# Mutating an antibody Fv against acyl carrier protein

The target, acyl carrier protein: MNTLTLAELIAQLQQAFAGFLGMDPAEVNPNASIKELGMDSLTAVELAIDIEDRLGVSLFLTDFTGRETIAGLAASFLEERVA

The starting Fv, with its heavy chain (HC) and light chain (LC) each numbered sequentially: VH: EVQLVQSGAEVKKPGASVKVSCKASGYIFTFFQMYWVRQAPGQGLEWIGEINPYNSKTNFNEKFKSRATLTVDTSTSTAYLELSSLRSEDTAVYYCARGGFLRYWGQGTLVTVSS VL: DIQMTQSPSSLSASVGDRVTITCKASQNVGSQLAWFQQKPGKAPKGLIRSASKLQSGVPSRFSGSGSGTDFTLTISSLQPEDFATYYCQQLFSDPLTFGQGTKVEIK

Modelled complex:
């Protein structure tokens, strides 16, 4: 029932991706595709589980195709909840 | 409400170029890839390529890479497909579709290439 | 390139029938497969994402299953508005590819 803003969700995703990528969160471009960020599929699954645990949001583990951006994932999640 | 509105039908001669527009509304344009897909009459769907509107980075089906150009204008939230050196087999309906589960598609733009 | 092969290419069915369409990928695509419905003169409409996840607003009579190379779209009780052509698409690797389509016609 918590409502994260789009900006808050993007920031949380940046933090989570940074941890798995070994990067500074500020260097994680939320508009780059997952492939451009260098994320492999196994790491993406582990990341999705971590995000669900930490943020209390449900992500579909099989939705990661590598073409998504962090910003797009965040926006899509909020679109699903409103609908 | 997400909407993708495409430019109108075009009739072209072989050797010409065509530029199809796709105006997006109802979402933050730079957050999602824009896909381009075509469908020849009576045939299936064929992916042309995609563009990230934030940085204009593109990714193409090799079949089209030498003739297709994808661009965006973020000030108008509009994506463009330009296809050059048209042939009769390029006659098709051209669609834009937003990334993020491929949920939203434009209405299609018929391009007819006739001698 | 990953080839997507649908079966059958066409079928005839009556309202109320259970319809099953299959899609086979030439390589393992995991669950990165989508299903689309297209009516004549209209843009495709997304039905299923991630092999089995129903898109918002899609009737529950539609379902998807499978992973790896073999996938199925099922319509549990065909309705008049379901007569259309159905396509699968893999999103696993470039180039993105679609199946050749399955036309569902009235018997």
């Amino acid at each position: 029932m918590n409502t994260l803003t789009l900006a808050e969700l993007i920031a949380q995703l940046q933090q989570a991706f940074a941890g798995f990528l070994g990067m500074d969160p500020a260097e994680v471009n939320p508009n780059a595709s997952i492939k451009e960020l260098g994320m492999d599929s196994l790491t993406a699954v582990e990341l999705a589980i971590d995000i669900e645990d930490r943020l209390g949001v449900s992500l579909f583990l099989t939705d990661f195709t590598g073409r998504e951006t962090i910003a797009g994932l965040a926006a899509s999640f909020l679109e699903e909840r409103v609908a | 409400e997400v909407q993708l509105v495409q430019s109108g039908a075009e009739v072209k001669k072989p050797g010409a170029s065509v530029k199809v527009s796709c105006k997006a509304s109802g979402y933050i344009f730079t957050f999602f890839q824009m896909y381009w897909v075509r469908q020849a009459p009576g045939q299936g769907l064929e992916w042309i390529g995609e563009i990230n509107p934030y940085n204009s980075k593109t990714n193409f089906n090799e079949k089209f890479k030498s003739r297709a150009t994808l661009t965006v204008d973020t000030s108008t939230s509009t994506a463009y497909l330009e296809l050059s050196s048209l042939r009769s087999e390029d006659t098709a309906v051209y669609y834009c579709a937003r990334g993020g589960f491929l949920r939203y598609w434009g209405q299609g733009t018929l391009v007819t290439v006739s001698s | 390139d990953i080839q997507m092969t649908q079966s059958p290419s066409s079928l005839s069915a009556s309202v109320g029938d259970r319809v099953t369409i299959t899609c086979k990928a030439s390589q393992n695509v995991g669950s990165q497969l989508a299903w689309f419905q297209q009516k004549p003169g209209k843009a495709p409409k997304g039905l299923i994402r991630s092999a089995s996840k129903l898109q918002s607003g899609v009737p529950s009579r539609f379902s998807g299953s499978g992973s790896g190379t073999d996938f199925t779209l099922t319509i549990s009780s065909l309705q008049p508005e379901d007569f259309a052509t159905y396509y699968c698409q893999q999103l696993f690797s470039d180039p993105l590819t679609f199946g050749q389509g399955t036309k569902v016609e009235i018997k």

All structures and effects described here come from computation, and none has been measured experimentally.

## Variant 1

The mutations are LC Arg49→His/Leu96→Tyr. LC Arg49 lies against target Phe60 and forms salt bridges with Asp63 and Glu80, while LC Leu96 touches target Arg67.

The variant scores far below the starting sequence, which remains the parent. It cannot be placed reliably on the target. A shorter, mostly neutral histidine probably cannot bridge those carboxylates, though the bulkier tyrosine may also contribute.

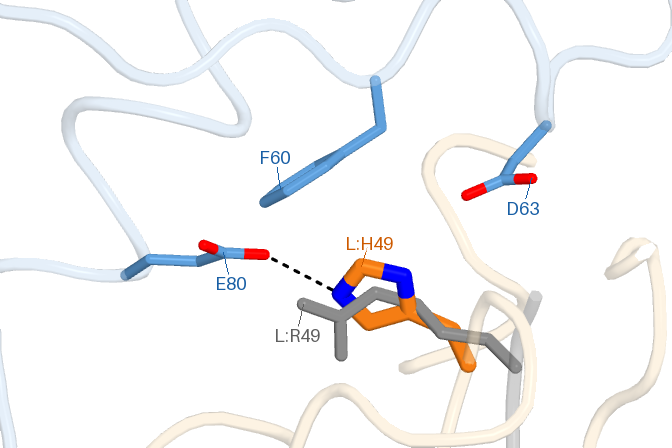
LC Arg49→His near target Phe60, Asp63 and Glu80, with the old side chain gray, the new one orange and target residues blue. Throughout, dashed lines are the polar contacts of just the one model drawn; the description keeps to bonds found in a majority of the models.

## Variant 2

In LC Ser31→Trp/Ser56→Phe, both serines only graze the target, at Thr62 and Ala83 respectively.

Predicted binding is improved, and this becomes the parent sequence. LC Trp31 rests on Thr62 and LC Phe56 on Ala83. Elsewhere, HC Arg103 gains a hydrogen bond to the target Ser76 backbone, and LC Lys53 pairs with target Asp63. The rings plausibly bury surface that serine cannot reach.

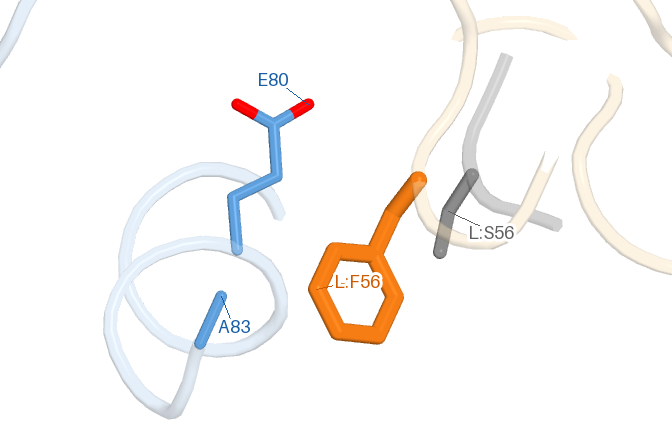
LC Ser56→Phe beside target Glu80 and Ala83.

## Variant 3

Next comes HC Phe31→Tyr/Gln33→Tyr/Glu50→Asp. HC Phe31 contacts target Ile10 and Ala71, with its backbone bonded to Thr69. HC Gln33 hydrogen-bonds to the backbone of target Arg67, and HC Glu50 pairs with that arginine's charge.

This scores above the parent, and all three mutations are carried forward. HC Tyr31 keeps the old contacts and adds target Asn31, while HC Tyr33 lies against target Ser33 and Arg67. HC Asp50 retains the salt bridge and nestles against the arginine, as HC Tyr35 and Asn59 now do, although LC Leu96 lets go. Enclosing Arg67 with rings and a countercharge may explain the gain.

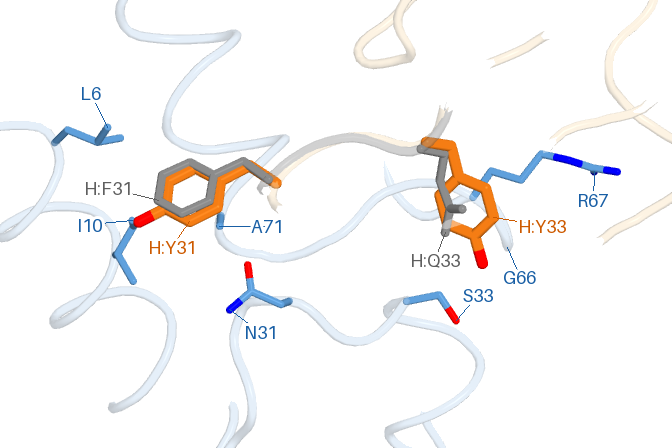
HC Phe31→Tyr/Gln33→Tyr with target Ile10, Asn31, Ser33, Arg67 and Ala71.

## Variant 4

This variant combines HC Thr30→Pro/Arg98→Leu/Phe101→Thr with LC Phe56→Met. HC Thr30 brushes target Asn31, HC Arg98 pairs with Glu79, and HC Phe101 contacts Asp63, Leu73 and Ser76. LC Phe56 covers target Glu80 and Ala83.

Predicted binding is sharply reduced. None of the new HC residues holds a stable contact, and LC Met56 only skims the surface. Losing both a salt bridge and an aromatic contact from CDR-H3 is the likely cost.

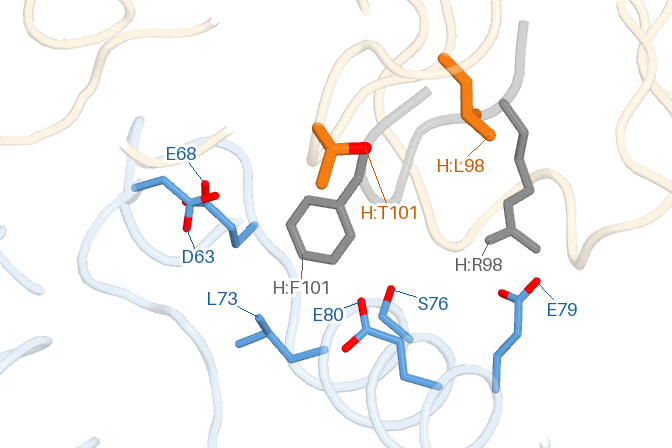
HC Phe101→Thr/Arg98→Leu near target Asp63, Leu73, Ser76 and Glu79.

## Variant 5

Here the mutations are HC Tyr33→Gln/Lys57→Gly/Arg98→Asp/Gly100→Arg. HC Tyr33 touches target Ser33 and Arg67, while HC Lys57 and Arg98 pair with target Glu36 and Glu79 respectively. HC Gly100 lightly meets target Glu68 and Ser76.

The result is far below the parent. HC Gln33 keeps only Arg67, both salt bridges disappear, and HC Arg100 merely grazes Ser76. HC Asp98 also puts negative charge where Glu79 could repel it.

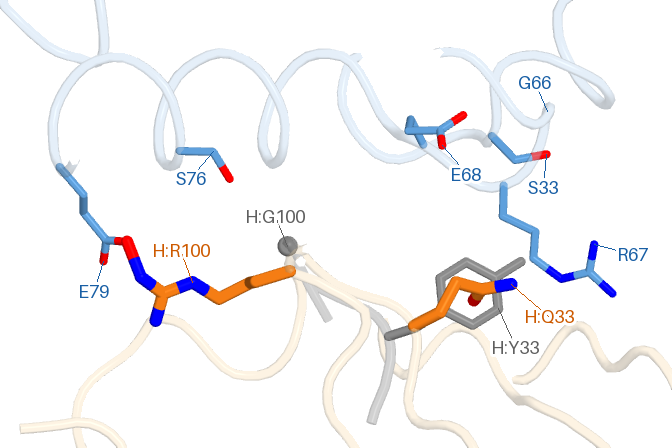
HC Gly100→Arg/Tyr33→Gln with target Ser33, Arg67, Glu68 and Ser76.

## Variant 6

HC Lys57→Asn/Tyr104→Met is joined by LC Gln32→Gly/Phe56→Ser. HC Lys57 pairs with target Glu36, and HC Tyr104 brushes Glu79. LC Gln32 grazes target Thr62 and Thr65, while LC Phe56 lies over Glu80 and Ala83.

The variant scores above the parent and replaces it. HC Asn57 hydrogen-bonds to Glu36, and the other new residues make little or no contact. HC Tyr33 gains a hydrogen bond to target Ser33, while HC Arg103 loses its hold on the target. LC Trp31 now reaches target Val45 and Phe64, perhaps because the neighboring glycine gives it room. The phenylalanine at LC 56 is evidently dispensable in this combination.

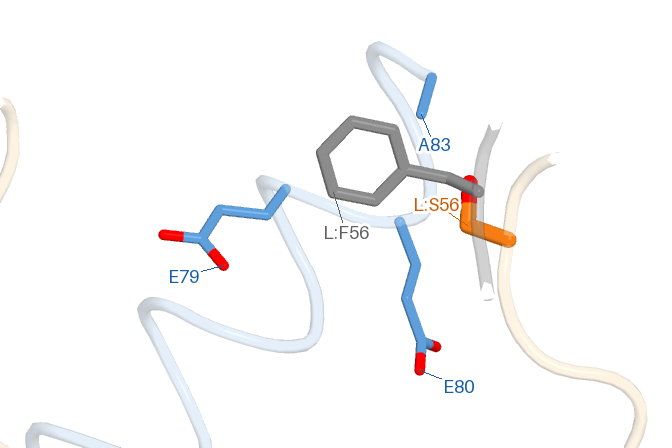
LC Phe56→Ser near target Glu79, Glu80 and Ala83.

## Variant 7

HC Asp50→Glu comes with LC Leu91→Asp. The aspartate forms a salt bridge with target Arg67, and the leucine rests against target Asp63.

Predicted binding is greatly reduced. HC Glu50 keeps the salt bridge and LC Asp91 makes a backbone hydrogen bond to Arg67, but LC Trp31 loses target Val45. A carboxylate near Asp63 may be unfavorable, although the longer HC side chain could also disturb the fit.

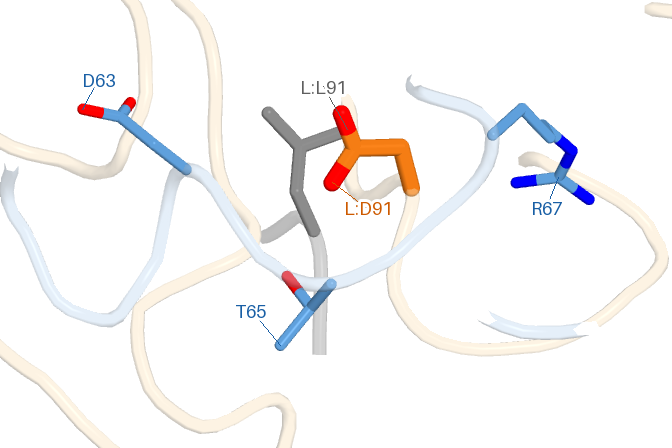
LC Leu91→Asp beside target Asp63, Thr65 and Arg67.

## Variant 8

Four aromatic positions change in HC Tyr31→Ala/Phe32→Tyr/Tyr33→Gln/Phe101→Tyr. HC Tyr31 contacts target Thr69 and Ala71, HC Phe32 covers Gly72 and Ala75, and HC Phe101 touches Leu73. HC Tyr33 lies against target Ser33 and Arg67 and hydrogen-bonds to Ser33 and Glu36.

This scores well below the parent. HC Ala31 and Tyr32 preserve their predecessors' contacts, the latter adding a bond to the target Ser76 backbone. However, HC Gln33 loses the hydrogen bonds, and HC Tyr101 trades Leu73 for target Thr62 and Ser76. These last two changes are the likelier causes.

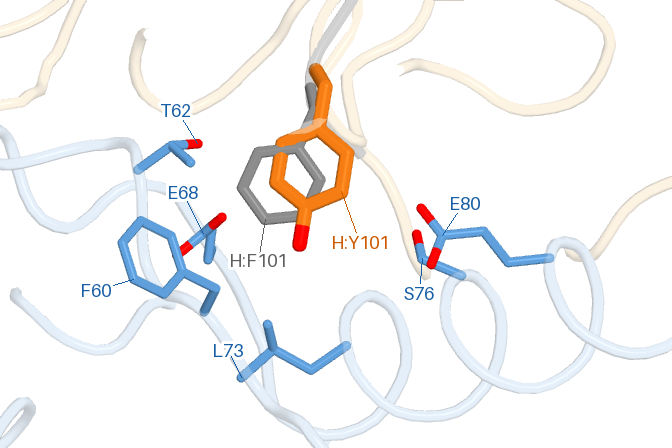
HC Phe101→Tyr among target Thr62, Leu73 and Ser76.

## Variant 9

The mutations are HC Gly100→Ala/Arg103→Ser and LC Gly30→Asp/Asp94→Asn. The HC and LC glycines skim target Ser76 and Phe64 respectively, HC Arg103 has no stable partner, and LC Asp94 pairs with target Arg67.

Predicted binding is reduced. LC Asp30 meets Phe64, while the new HC residues contribute little contact. LC Asn94 still hydrogen-bonds to Arg67, but the missing charge attraction could account for the drop.

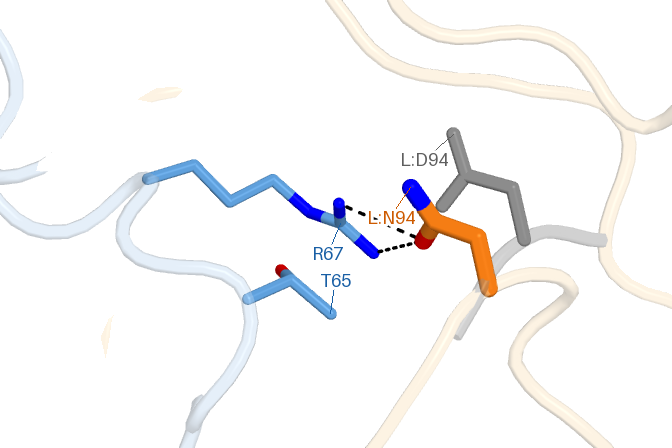
LC Asp94→Asn near target Thr65 and Arg67.

## Variant 10

HC Asn57→Lys and LC Trp31→Ser restore two starting residues. The asparagine hydrogen-bonds to target Glu36, and the tryptophan touches target Val45 and Phe64.

Predicted binding is essentially unchanged, and the parent stays. HC Lys57 regains the salt bridge to Glu36, while LC Ser31 hydrogen-bonds to target Thr62. Either both positions are tolerant or the new polar contacts offset the lost hydrophobic ones.

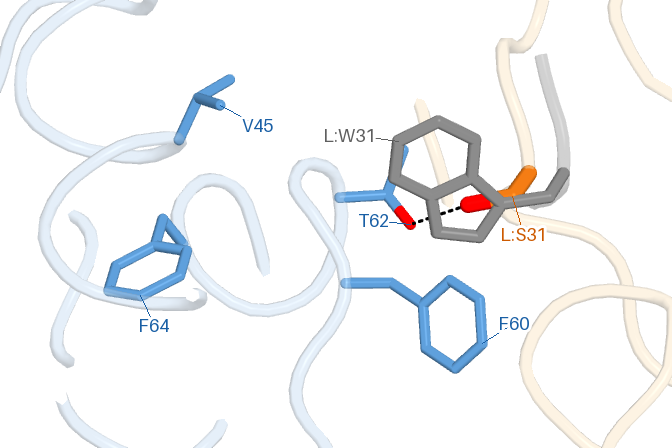
LC Trp31→Ser with target Val45, Thr62 and Phe64.

## Variant 11

In HC Tyr33→Glu/Asn59→Ser, both original residues flank target Arg67, and the tyrosine also bonds to target Ser33 and Glu36.

The variant falls far below the parent. HC Glu33 touches Arg67 without forming a salt bridge and loses the tyrosine's hydrogen bonds, while HC Ser59 hardly reaches the arginine. An acid is probably a poor substitute for a hydrogen-bond donor beside Glu36.

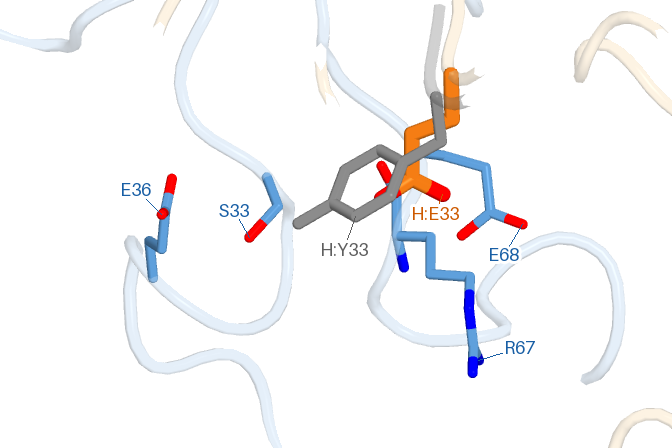
HC Tyr33→Glu near target Ser33, Glu36 and Arg67.

## Variant 12

HC Tyr35→Asn accompanies LC Leu91→Val/Asp94→Glu. HC Tyr35 lies against target Arg67, LC Asp94 pairs with it, and LC Leu91 touches target Asp63.

Predicted binding is much reduced. HC Asn35 makes no lasting contact, LC Glu94 turns to target Lys35, and LC Val91 exchanges Asp63 for a backbone bond to Arg67. The arginine thus loses a ring and a countercharge, which probably undermines its pocket.

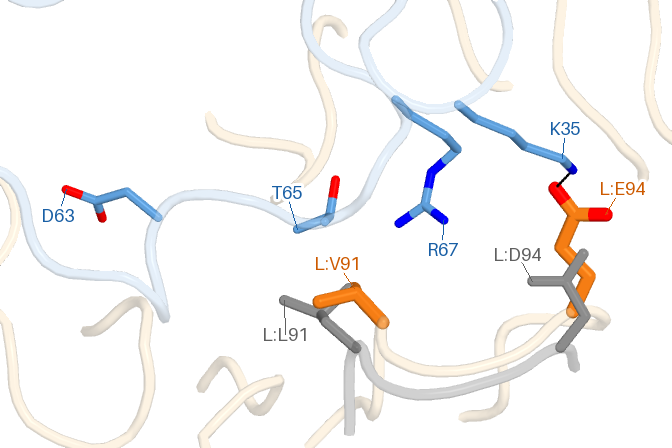
LC Leu91→Val/Asp94→Glu with target Lys35, Asp63 and Arg67.

## Variant 13

Larger side chains enter through HC Thr30→Tyr/Asn59→Tyr/Gly100→His and LC Asp94→Trp. HC Thr30 and Gly100 graze target Asn31 and Ser76 respectively, while HC Asn59 and LC Asp94 engage target Arg67.

It scores below the parent. Every new ring finds a partner: HC Tyr30 meets Asn31, HC Tyr59 meets Arg67, HC His100 reaches target Glu68, Gly72 and Leu73, and LC Trp94 covers Thr65 and Arg67. That added surface apparently fails to repay the lost salt bridge and the separation of HC Tyr35 from Arg67.

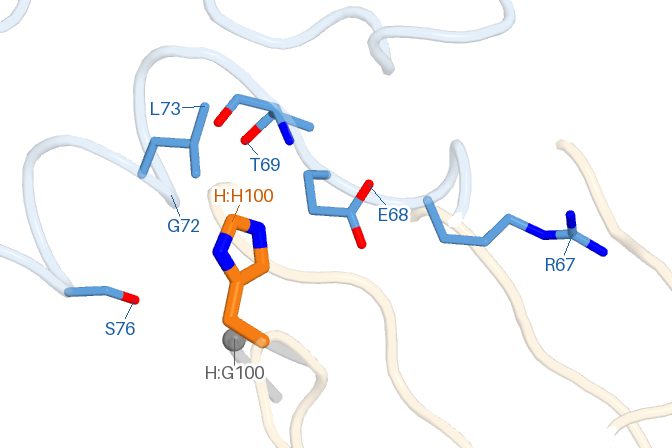
HC Gly100→His among target Glu68, Gly72, Leu73 and Ser76.

## Variant 14

This variant carries HC Tyr31→Pro/Phe32→Ile/Arg98→Leu/Arg103→Lys. The two rings lie along the target from Thr69 to Ala75, HC Arg98 pairs with target Glu79, and HC Arg103 has no consistent contact.

The score is far below the parent's, and the model finds no dependable binding arrangement. Proline may distort the backbone that bonds to Thr69, while the Glu79 salt bridge is also forfeited.

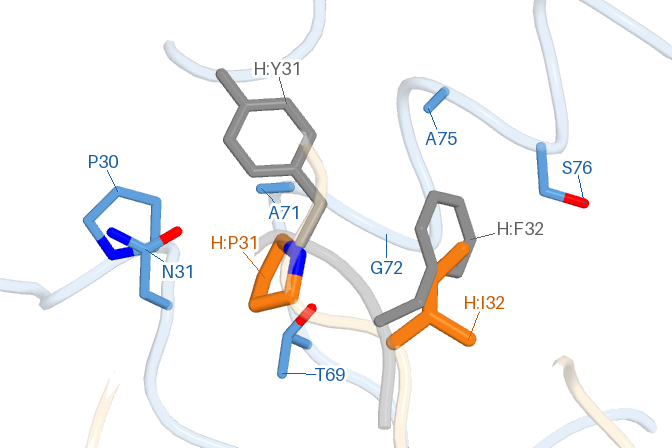
HC Tyr31→Pro/Phe32→Ile near target Thr69, Ala71, Gly72 and Ala75.

## Variant 15

With HC Tyr31→Leu/Tyr33→Asp/Arg103→Asp, the first tyrosine's partners are target Thr69 and Ala71, and the second's are Ser33, Glu36 and Arg67. HC Arg103 lacks a steady partner.

Predicted binding is strongly reduced, and the placement on the target is uncertain. Removing two rings while adding negative charge against an acidic protein is a plausible explanation.

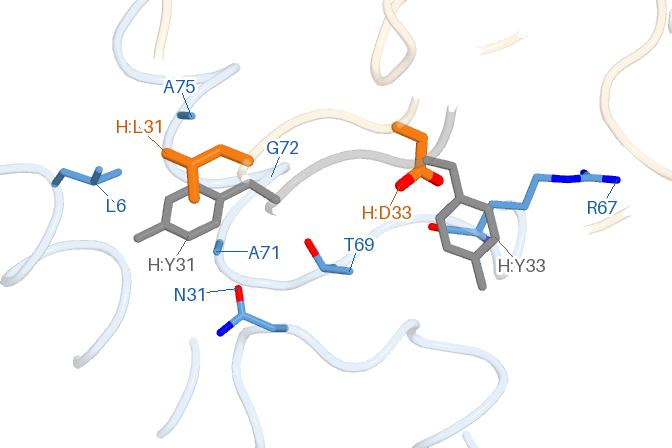
HC Tyr31→Leu/Tyr33→Asp with target Arg67, Thr69 and Ala71.

## Variant 16

HC Tyr31→Ile/Phe32→Gly is paired with LC Ser56→Thr. The HC rings contact target Ala71, Gly72 and Ala75, whereas the serine only brushes target Glu80 and Ala83.

The variant scores far below the parent and yields no trustworthy complex. Small target residues leave a flat helical surface here, which isoleucine and glycine probably cover poorly.

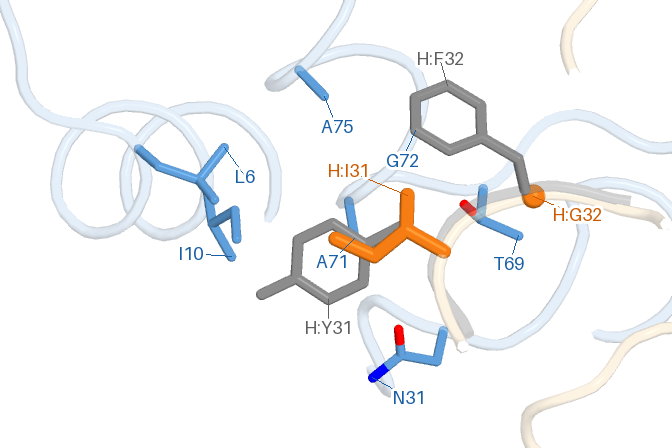
HC Tyr31→Ile/Phe32→Gly beside target Ala71, Gly72 and Ala75.

## Variant 17

The mutations are HC Tyr33→Asp/Phe101→Leu/Arg103→Leu. HC Tyr33 engages target Ser33, Glu36 and Arg67, HC Phe101 touches target Leu73, and HC Arg103 has no persistent contact.

Predicted binding is heavily reduced. HC Asp33 retains only Arg67, HC Leu101 meets target Ser76 instead of Leu73, and HC Leu103 stays unengaged. Lost hydrogen bonds and lost hydrophobic contact may both contribute.

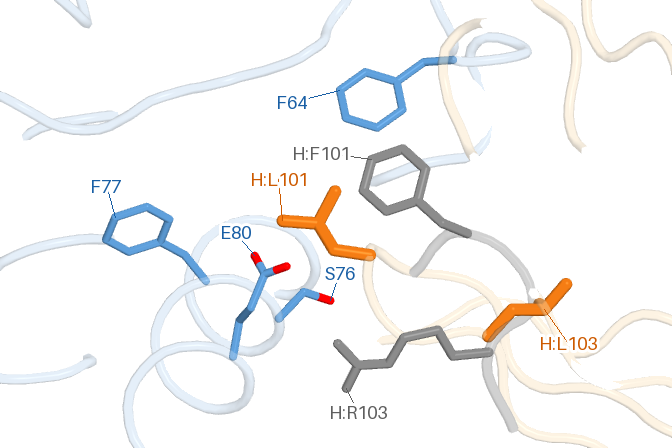
HC Phe101→Leu/Arg103→Leu near target Phe64, Ser76, Phe77 and Glu80, with the old binder superimposed on the new pose.

## The resulting design and what the target favors

Variant 6 is the best overall, scoring far above the start, with a moderately confident predicted interface. It carries HC Phe31→Tyr/Gln33→Tyr/Glu50→Asp/Lys57→Asn/Tyr104→Met and LC Ser31→Trp/Gln32→Gly.

Its sequence: VH: EVQLVQSGAEVKKPGASVKVSCKASGYIFTYFYMYWVRQAPGQGLEWIGDINPYNSNTNFNEKFKSRATLTVDTSTSTAYLELSSLRSEDTAVYYCARGGFLRMWGQGTLVTVSS VL: DIQMTQSPSSLSASVGDRVTITCKASQNVGWGLAWFQQKPGKAPKGLIRSASKLQSGVPSRFSGSGSGTDFTLTISSLQPEDFATYYCQQLFSDPLTFGQGTKVEIK

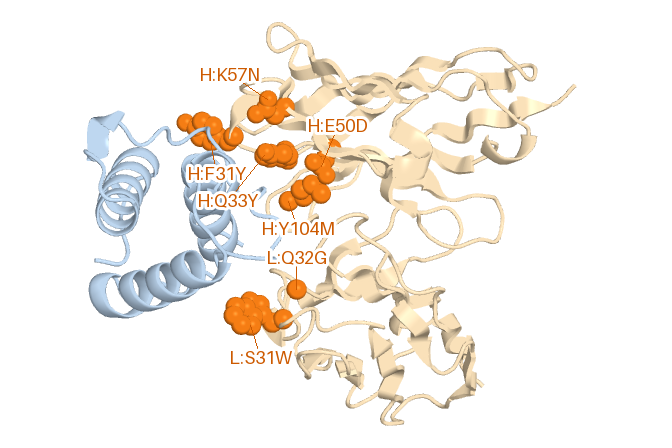
The whole final complex, with the target pale blue, the binder pale orange and side chains that differ from the start as orange spheres.

Since mutations were always combined, the preferences at individual positions are inferences. The predictions favor enclosing target Arg67 with tyrosines at HC 33 and 35 and aspartates at HC 50 and LC 94. HC Tyr33 also supplies hydrogen bonds to target Ser33 and Glu36. They favor aromatic rings at HC 31 and 32 over the target's Ala71–Ala75 surface, phenylalanine at HC 101 against Leu73, and leucine at LC 91. Arginines at HC 98 and LC 49 complement target Glu79 and Glu80.

The periphery looks more forgiving. HC 57 can meet target Glu36 with asparagine or lysine, and LC 31 and 56 each accommodate serine or an aromatic ring in some combinations. The predictions argue against stripping the CDR-H1 rings, placing acids near the target's own carboxylates, and trading the salt bridges to target Arg67 or Glu79 for extra bulk.